# Mutations in a minibinder against bacterial alkylhydroperoxidase

The target was a bacterial alkylhydroperoxidase.

Target sequence: MSPNIYKTIVKYDAQIYSETTLNKELIELVKVRISQLNGCAFCIDVHSKHALSLGISERKLLLLNAWKEAPLFTEQEQAALRWAEQVTFIQNLEDKQTQLHELKAHFNDKEIVDLTYLIGLVNVWNRLAISMNYEISR

Starting binder sequence: NLFRPITTILMLDVYFVVLDYSSDLLKKAGTDAAKKTFAKLMDAFLDVAVEVDEEHDDDSEETAMELVRALKNNKAVVNALAEFIRLAQ

Predicted structure:
């Protein structure tokens, strides 16, 4: 079912990892958080398992839904998670200049662009998985 | 199902193992030649994954084990991996 389009989207994901200096653990936290925001069960399952394999604790994943209140996320992680929420709900984005200044405290310009591409891609995957009824195993 | 996913959860586990290993090697090497070979490796991996998916329509350990077996026996995957490791040393 459209295997070449599918492979192109997967290569997009792989290319981010090949080009970026973003930390893999941070990438996976962002992927899980966006998947929570969009309510994609398949995506949460996949990315939570990958996050565990990278060494992210179960407790950190359980508290990710409340990252603003939980003391388990570094300032860099909080900036990325905030940006992920803002780009995901792009219709609500306000004061972009202030948000970008906060990001620059924790990421160089290339990393900010990479992070934004990553967020866009995860939102694409969430929409595909939900709309196409991707199922998780029992 | 018209919209059946091409890649199962267990096949994605294999994907992430390959991705994590390859990207770590690529960051150490940092060359354009290594980046090109990484792209060849991922392309060959995805061709095998699509073929295995077309032969199996479930998310089972048997399908994941078949993917691993198919990757090990695929000359394009093996050759791309060997070249990538050589360039990343």
């Amino acid at each position: 079912m459209s295997p070449n389009i599918y492979k192109t989207i997967v290569k997009y994901d792989a290319q981010i990892y090949s080009e970026t200096t973003l930390n893999k653990e941070l990438i996976e936290l962002v992927k899980v958080r966006i998947s929570q925001l969009n309510g994609c069960a398949f995506c949460i399952d996949v990315h939570s398992k990958h996050a565990l394999s990278l060494g992210i604790s179960e407790r950190k994943l359980l508290l990710l839904n409340a990252w603003k209140e939980a003391p388990l996320f570094t300032e860099q992680e909080q900036a990325a998670l905030r940006w992920a929420e803002q780009v995901t709900f792009i219709q609500n984005l306000e004061d972009k200049q202030t948000q970008l200044h906060e990001l620059k405290a924790h990421f160089n310009d290339k990393e900010i662009v990479d992070l934004t591409y990553l967020i866009g891609l995860v939102n694409v995957w969430n929409r595909l998985a939900i709309s196409m009824n991707y199922e998780i195993s029992r | 199902n018209l919209f059946r996913p091409i890649t199962t959860i267990l096949m994605l586990d294999v994907y992430f193992v390959v991705l994590d290993y390859s990207s770590d090697l690529l960051k150490k090497a940092g060359t354009d030649a290594a980046k090109k070979t990484f792209a060849k490796l991922m392309d060959a991996f995805l061709d095998v994954a699509v073929e295995v998916d077309e032969e199996h329509d479930d998310d089972s350990e048997e399908t994941a084990m078949e993917l691993v077996r198919a990757l090990k026996n695929n000359k394009a995957v093996v050759n791309a991996l060997a070249e990538f490791i050589r360039l990343a040393q």

All structures and binding outcomes here were predicted by computation, and none was measured experimentally.

## Leu12Met and Leu46Gln

The first candidate combined Leu12Met in helix 1 with Leu46Gln in helix 2 and performed about as well as the starting design in silico. Binder Leu12 had rested against target Phe42 and Val46, whereas methionine kept only Val46. Binder Gln46 retained the leucine's contacts with target Lys7 and Val10 but lost Lys11. New packing of binder Ile9 on target Asp45, and of binder Phe16 on target His47, may have offset these losses. The starting design remained the current lead.

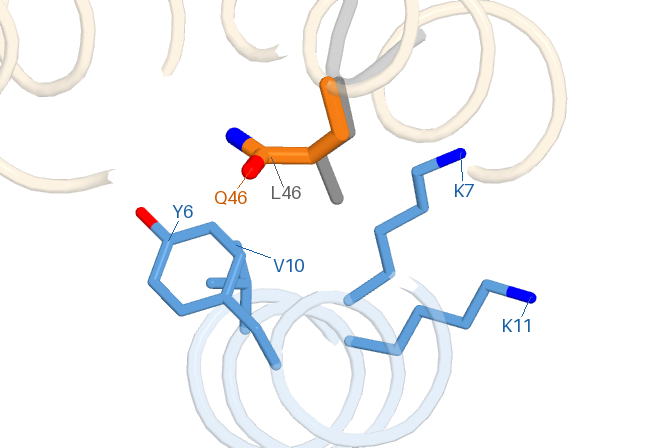
Binder Leu46Gln, with the old side chain in gray, the new one in orange, and target Tyr6, Lys7, Val10 and Lys11 in blue. These views use one predicted model apiece and draw its polar contacts as dashes; the discussion ignores those that don't recur across predictions.

## Leu2Pro and Ile9Pro

Together, Leu2Pro in the N-terminal loop and Ile9Pro in helix 1 were predicted to improve binding greatly. Binder position 2 only grazed target Met1 with either side chain. Binder Pro9 kept the isoleucine's contact with target Phe42 but lost Ile136. Elsewhere, binder Pro5 gained packing against target Phe42, and binder Tyr15 lost its hydrogen bond to target Asp13.

These contacts did not readily explain so large a gain. Proline restricts the backbone and may have helped hold the loop and the start of the helix in a suitable shape, though neither mutation was tested alone. This candidate became the current lead.

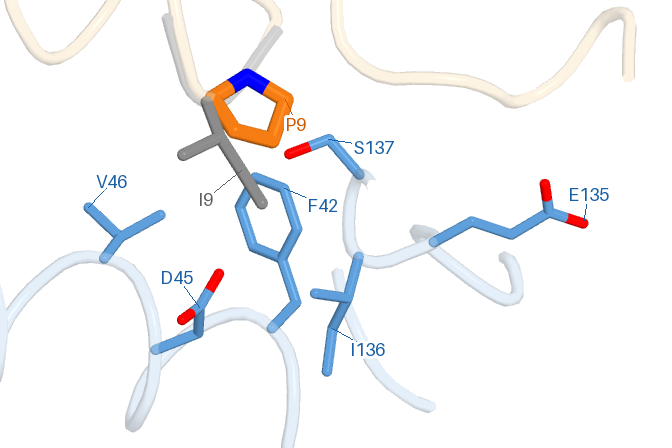
Binder Ile9Pro with target Phe42, Asp45, Val46, Glu135, Ile136 and Ser137.

## Ser23Ala and Asp59Leu

The candidate carrying Ser23Ala in helix 1 and Asp59Leu in a loop was far inferior to the current lead by the score. Binder Ser23 had hydrogen-bonded to target Lys24, and binder Asp59 to target Ser137. Neither nonpolar replacement could make such a bond, and a backbone hydrogen bond between binder Asp20 and target Lys24 also disappeared. The lost polar contacts probably accounted for the decline, and both mutations were dropped.

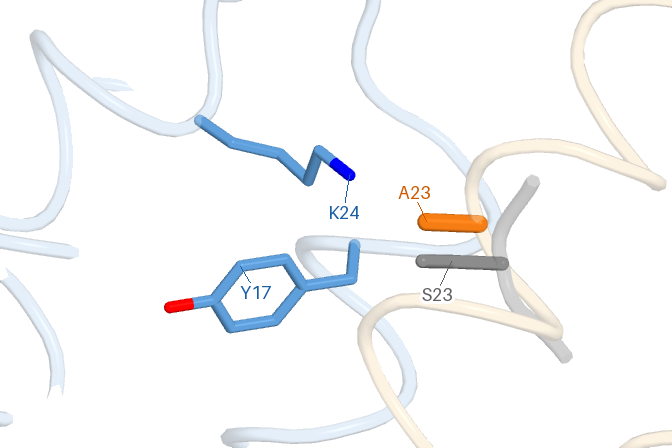
Binder Ser23Ala with target Tyr17 and Lys24.

## Phe16Thr

On its own, Phe16Thr in helix 1 was expected to yield a much weaker binder. The phenyl ring had lain against target Val46 and His50, but threonine reached only His50. A new salt bridge between binder Asp20 and target Lys24 did not compensate. This patch appeared to need a large hydrophobic side chain, and phenylalanine was kept.

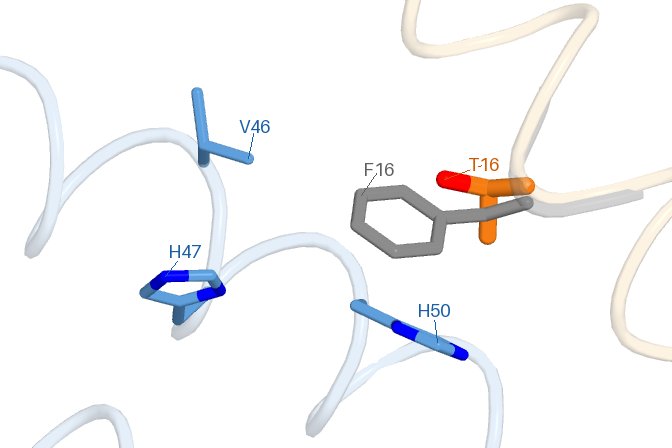
Binder Phe16Thr with target Val46, His47 and His50.

## Asn1His

Asn1His, at the binder's N-terminus, underperformed the current lead in silico. Asparagine had hydrogen-bonded to the backbone of target Asn133, whereas histidine bonded to target Glu135, and binder Asp20 again gained a salt bridge to target Lys24. The contacts offered no clear reason for the decline. The mutation was not retained.

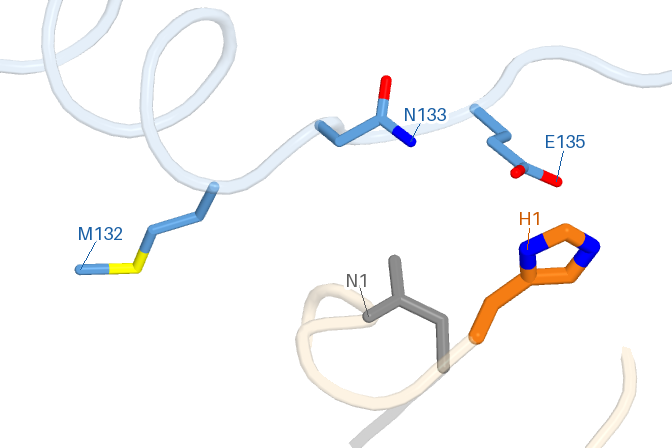
Binder Asn1His with target Met132, Asn133 and Glu135.

## Asp47Lys

The charge reversal Asp47Lys in helix 2 was predicted to impair binding. Aspartate had formed a salt bridge with target Lys7, which the new lysine hardly touched. Replacing an attractive pair with like charges was the probable cost, even though binder Tyr15 regained its hydrogen bond to target Asp13. The current lead was unchanged.

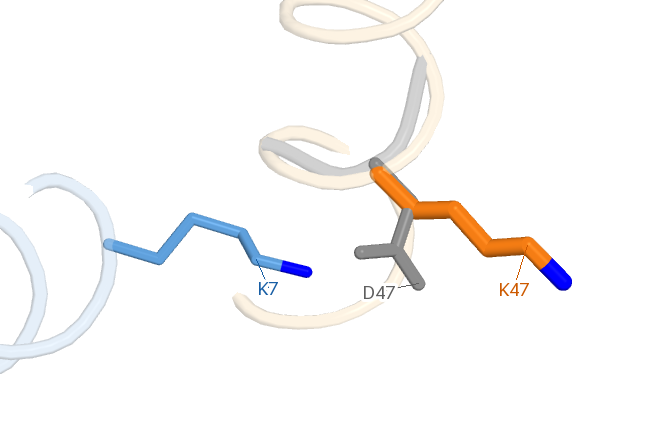
Binder Asp47Lys with target Lys7.

## Asp13Glu and Leu19Tyr

With Asp13Glu and Leu19Tyr, both in helix 1, the candidate was much less likely to bind, by the model. Binder Glu13 preserved the salt bridge to target Lys49, and binder Tyr19, like leucine, lay against target Ala14 and Tyr17. In helix 2, however, binder Lys35 lost its salt bridge to target Glu19, and binder Met42 lost contact with target Ala14. The bulkier tyrosine may have displaced that helix, although the longer acid could also have contributed. Neither mutation was kept.

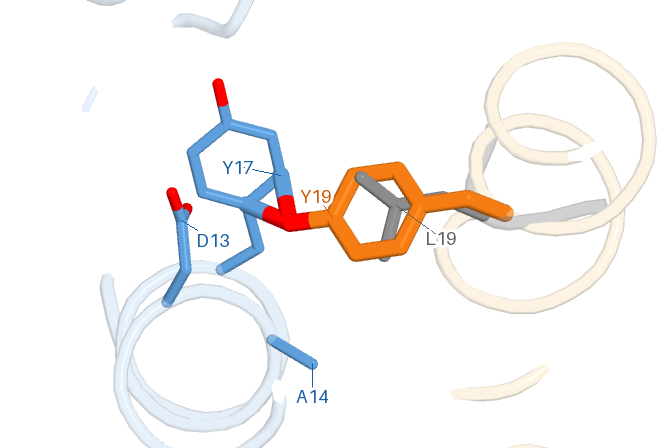
Binder Leu19Tyr with target Asp13, Ala14 and Tyr17.

## Leu46Phe

Leu46Phe in helix 2 left predicted binding essentially unchanged. Leucine had touched target Lys7, Val10 and Lys11, while the ring met only Val10. Binder Tyr15 also lost its packing against target Val10, as did binder Leu19 against target Ala14. Together with the earlier glutamine variant, this suggested a tolerant position. The current lead kept leucine.

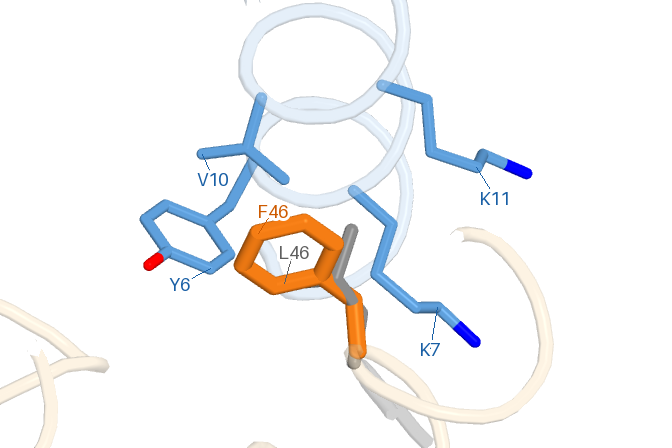
Binder Leu46Phe with target Tyr6, Lys7, Val10 and Lys11.

## Phe3Tyr and Phe38His

The pairing of Phe3Tyr in the N-terminal loop with Phe38His in helix 2 underperformed by a wide margin in silico. Either ring at binder position 3 packed against target Met132. Binder Phe38 had covered target Ala14 and Ser18, whereas the smaller, more polar histidine merely brushed Ser18. Loss of that cover was the more plausible cause, but it was not isolated. Both mutations were discarded.

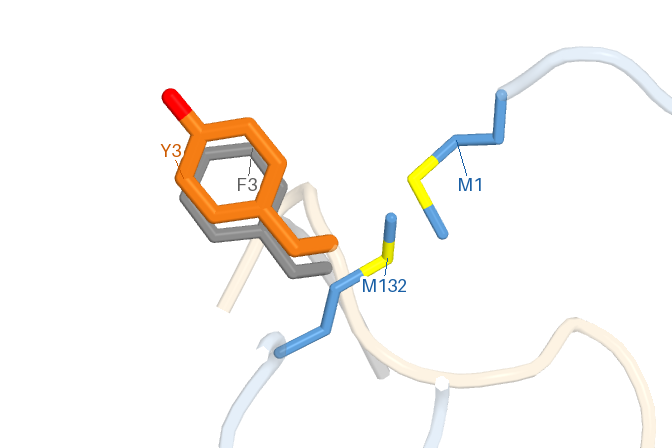
Binder Phe3Tyr with target Met1 and Met132.

## Thr7Leu

Thr7Leu in the N-terminal loop gave a candidate that was superior by the score. Leucine gave up threonine's side-chain hydrogen bond to target Tyr6, kept the backbone hydrogen bond and packing with that residue, and extended to target Val10. Broader hydrophobic contact seemed to be worth more here than the hydroxyl group. Binder Asp20 also gained its salt bridge to target Lys24, though inferior candidates had shown this too. Thr7Leu joined the two proline mutations in the current lead.

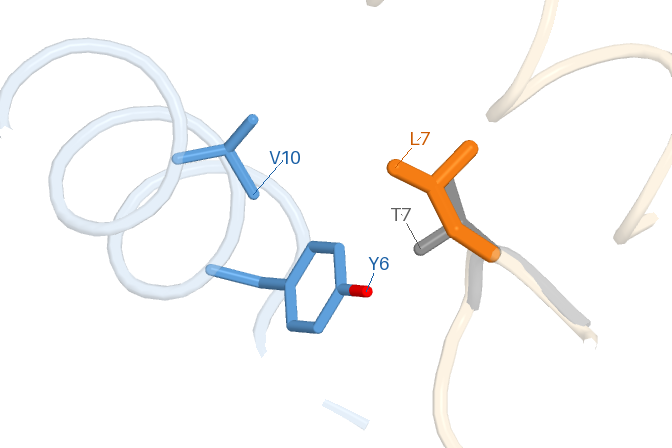
Binder Thr7Leu with target Tyr6 and Val10.

## Pro5Trp

A weaker binder was expected from Pro5Trp, in the same loop. Proline had sat against target Tyr6, Phe42 and Tyr134. Tryptophan lost Phe42 but added target Trp125, Leu128 and Met132, plus a backbone hydrogen bond to Tyr134. Meanwhile, binder Leu7 lost contact with target Val10, suggesting that the large ring gained its reach at the expense of the loop's fit. Proline was retained.

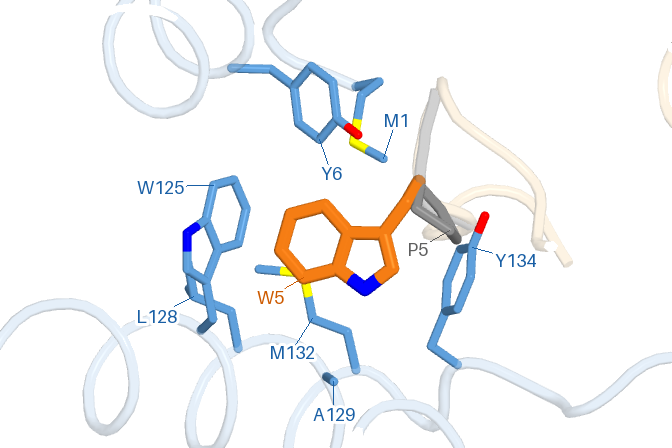
Binder Pro5Trp with target Met1, Tyr6, Trp125, Leu128, Ala129, Met132 and Tyr134.

## Val50Gln

By the model, the candidate with Val50Gln in helix 2 was about as likely to bind as the current lead. Glutamine stayed against target Pro3 and replaced valine's packing on target Lys7 with a hydrogen bond. Binder Asn1 gained hydrogen bonds to the backbone of target Met132 and Asn133, while binder Pro5 lost target Phe42. These exchanges apparently balanced out, and the mutation was not carried forward.

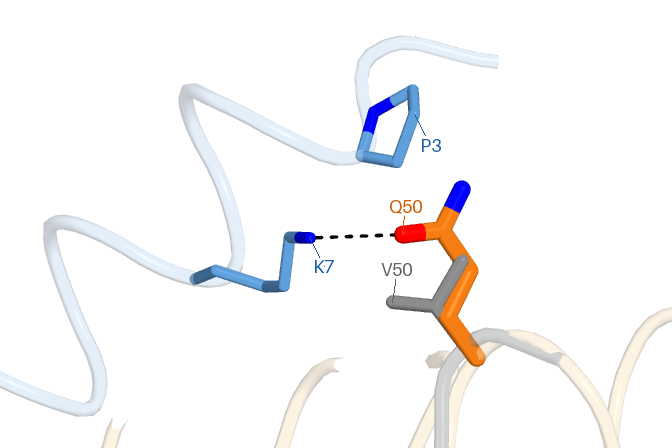
Binder Val50Gln with target Pro3 and Lys7.

## Leu12Ile

Leu12Ile in helix 1 was comparable to the current lead by the score. Both isomers contacted target Phe42 and Val46, which may explain why the swap was tolerated even as binder Leu7 lost target Val10 and binder Phe16 lost target Val46. Leucine stayed in place.

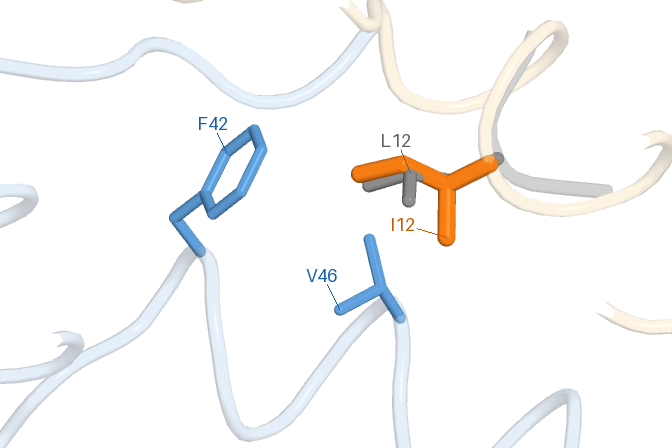
Binder Leu12Ile with target Phe42 and Val46.

## Pro2Ile and Asp47Glu

Pro2Ile in the N-terminal loop and Asp47Glu in helix 2 were jointly predicted to impair binding. Isoleucine made fuller contact with target Met1 than proline had, and glutamate maintained the salt bridge to target Lys7, but binder Pro5 lost target Phe42. A looser loop or a more flexible acidic side chain could have been responsible. Neither mutation was adopted.

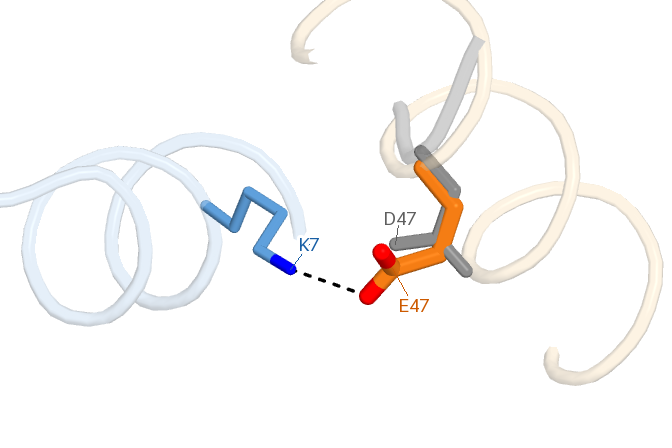
Binder Asp47Glu with target Lys7.

## Asp20Glu and Asp59Pro

Combining Asp20Glu in helix 1 with the loop mutation Asp59Pro produced a far inferior candidate by the score. Binder Glu20 kept the salt bridge to target Lys24 and the hydrogen bond to target His50. It gained packing on Lys24 but lost both the backbone hydrogen bond to that residue and the packing on His50. Binder Pro59, like leucine before it, forfeited the hydrogen bond to target Ser137. Either site could have driven the decline, and both aspartates were retained.

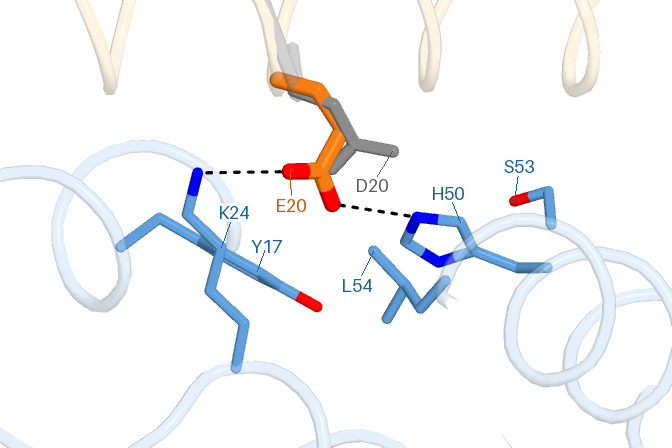
Binder Asp20Glu with target Tyr17, Lys24, His50, Ser53 and Leu54.

## Asn1Leu and Phe16Arg

Asn1Leu at the N-terminus and Phe16Arg in helix 1 made binding much less likely, by the model. Leucine packed against target Asn133, which asparagine only skimmed in the current lead. Binder Arg16 kept target His50 and formed a salt bridge with target Asp13, but it lost target Val46 and brought its positive charge near target Lys31. Binder Asp20 also lost its salt bridge to target Lys24. Although the mutations were not separated, the result agreed with Phe16Thr in suggesting a need for hydrophobic bulk. Both were rejected.

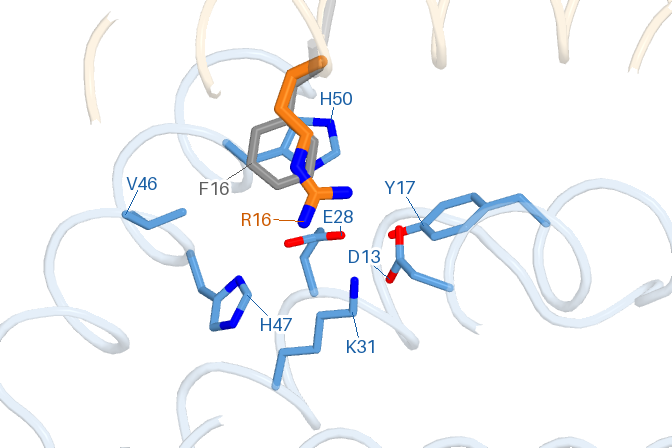
Binder Phe16Arg with target Asp13, Tyr17, Glu28, Lys31, Val46, His47 and His50.

## Asp13Thr and Phe38Leu

The candidate with Asp13Thr in helix 1 and Phe38Leu in helix 2 was expected to be a far weaker binder. Threonine lost the salt bridge to target Lys49 and made no lasting contact in its place. Leucine, unlike phenylalanine, missed target Ala14 and scarcely reached Ser18, and binder Met42 also parted from target Ala14. Lost charge pairing and lost packing were both plausible causes. The current lead stood.

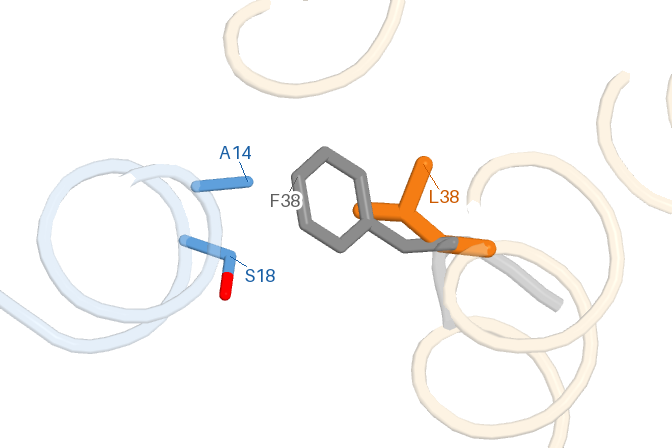
Binder Phe38Leu with target Ala14 and Ser18.

## Asp53Ser and Phe84Leu

Asp53Ser in helix 2, combined with Phe84Leu in helix 4, outperformed the current lead in silico. Neither original residue had made sustained contact with the target; afterward, serine lightly touched target Met1 and leucine remained outside the interface. Elsewhere, binder Pro2 gained a backbone-to-backbone hydrogen bond with target Met1, binder Arg4 packed against the same residue, and binder Phe16 reached target His47. The benefit was therefore probably indirect and could not be assigned to either mutation. Both were kept.

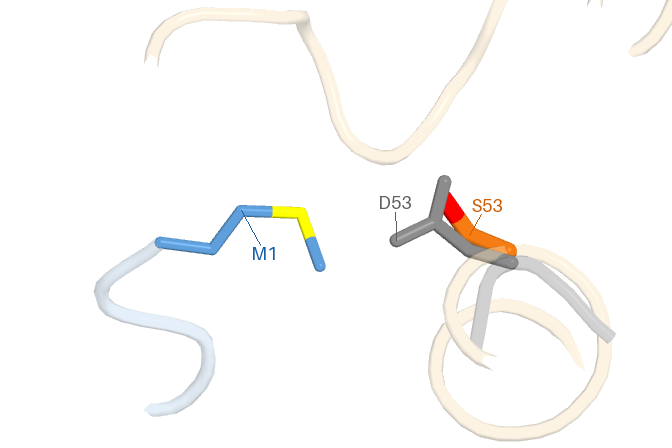
Binder Asp53Ser with target Met1.

## The design with Leu2Pro, Thr7Leu, Ile9Pro, Asp53Ser and Phe84Leu

The best design overall carried these five mutations. It was far superior to the starting design by the score, and its interface was predicted with confidence.

Final binder sequence: NPFRPILTPLMLDVYFVVLDYSSDLLKKAGTDAAKKTFAKLMDAFLDVAVEVSEEHDDDSEETAMELVRALKNNKAVVNALAELIRLAQ

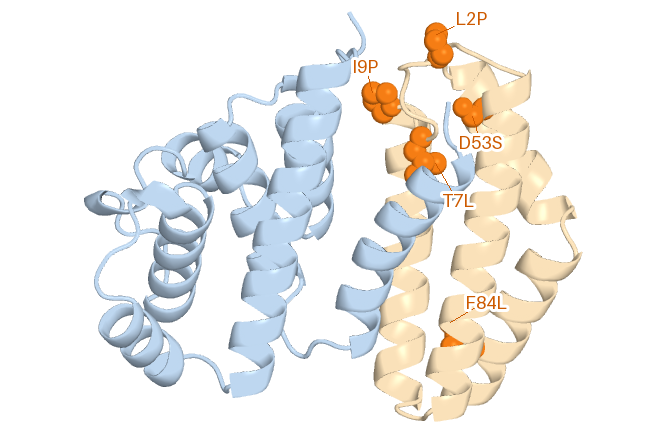
The final complex, with the target in pale blue, the binder in pale orange, and side chains that differ from the start as orange spheres.

## What the predictions favored

The predictions favored hydrophobic cover of the target's helices. The clearest evidence was for an aromatic ring at binder position 16, against target Val46, His47 and His50, and for leucine at position 7, against target Tyr6 and Val10. Paired mutations suggested keeping binder Phe38 and Leu19 over target Ala14. Proline was preferred at binder position 5, beside target Phe42, and jointly at positions 2 and 9.

Around this packing, the preferred designs matched target lysines with acids: binder Asp47 with Lys7, binder Asp13 with Lys49, and binder Asp20 with Lys24. They also kept hydrogen bonds from binder Ser23 and Asp59 to target Lys24 and Ser137, respectively. Of these polar positions, only 47 was mutated alone. Binder positions 12, 46 and 50 tolerated the substitutions tried, without benefit.

The predictions argued against small or charged residues at binder position 16, a positive charge at 47, tryptophan at 5 and histidine at 1. With less certainty, they also disfavored shrinking binder Phe38, enlarging binder Leu19, or lengthening the interface aspartates to glutamate, even where the salt bridge survived.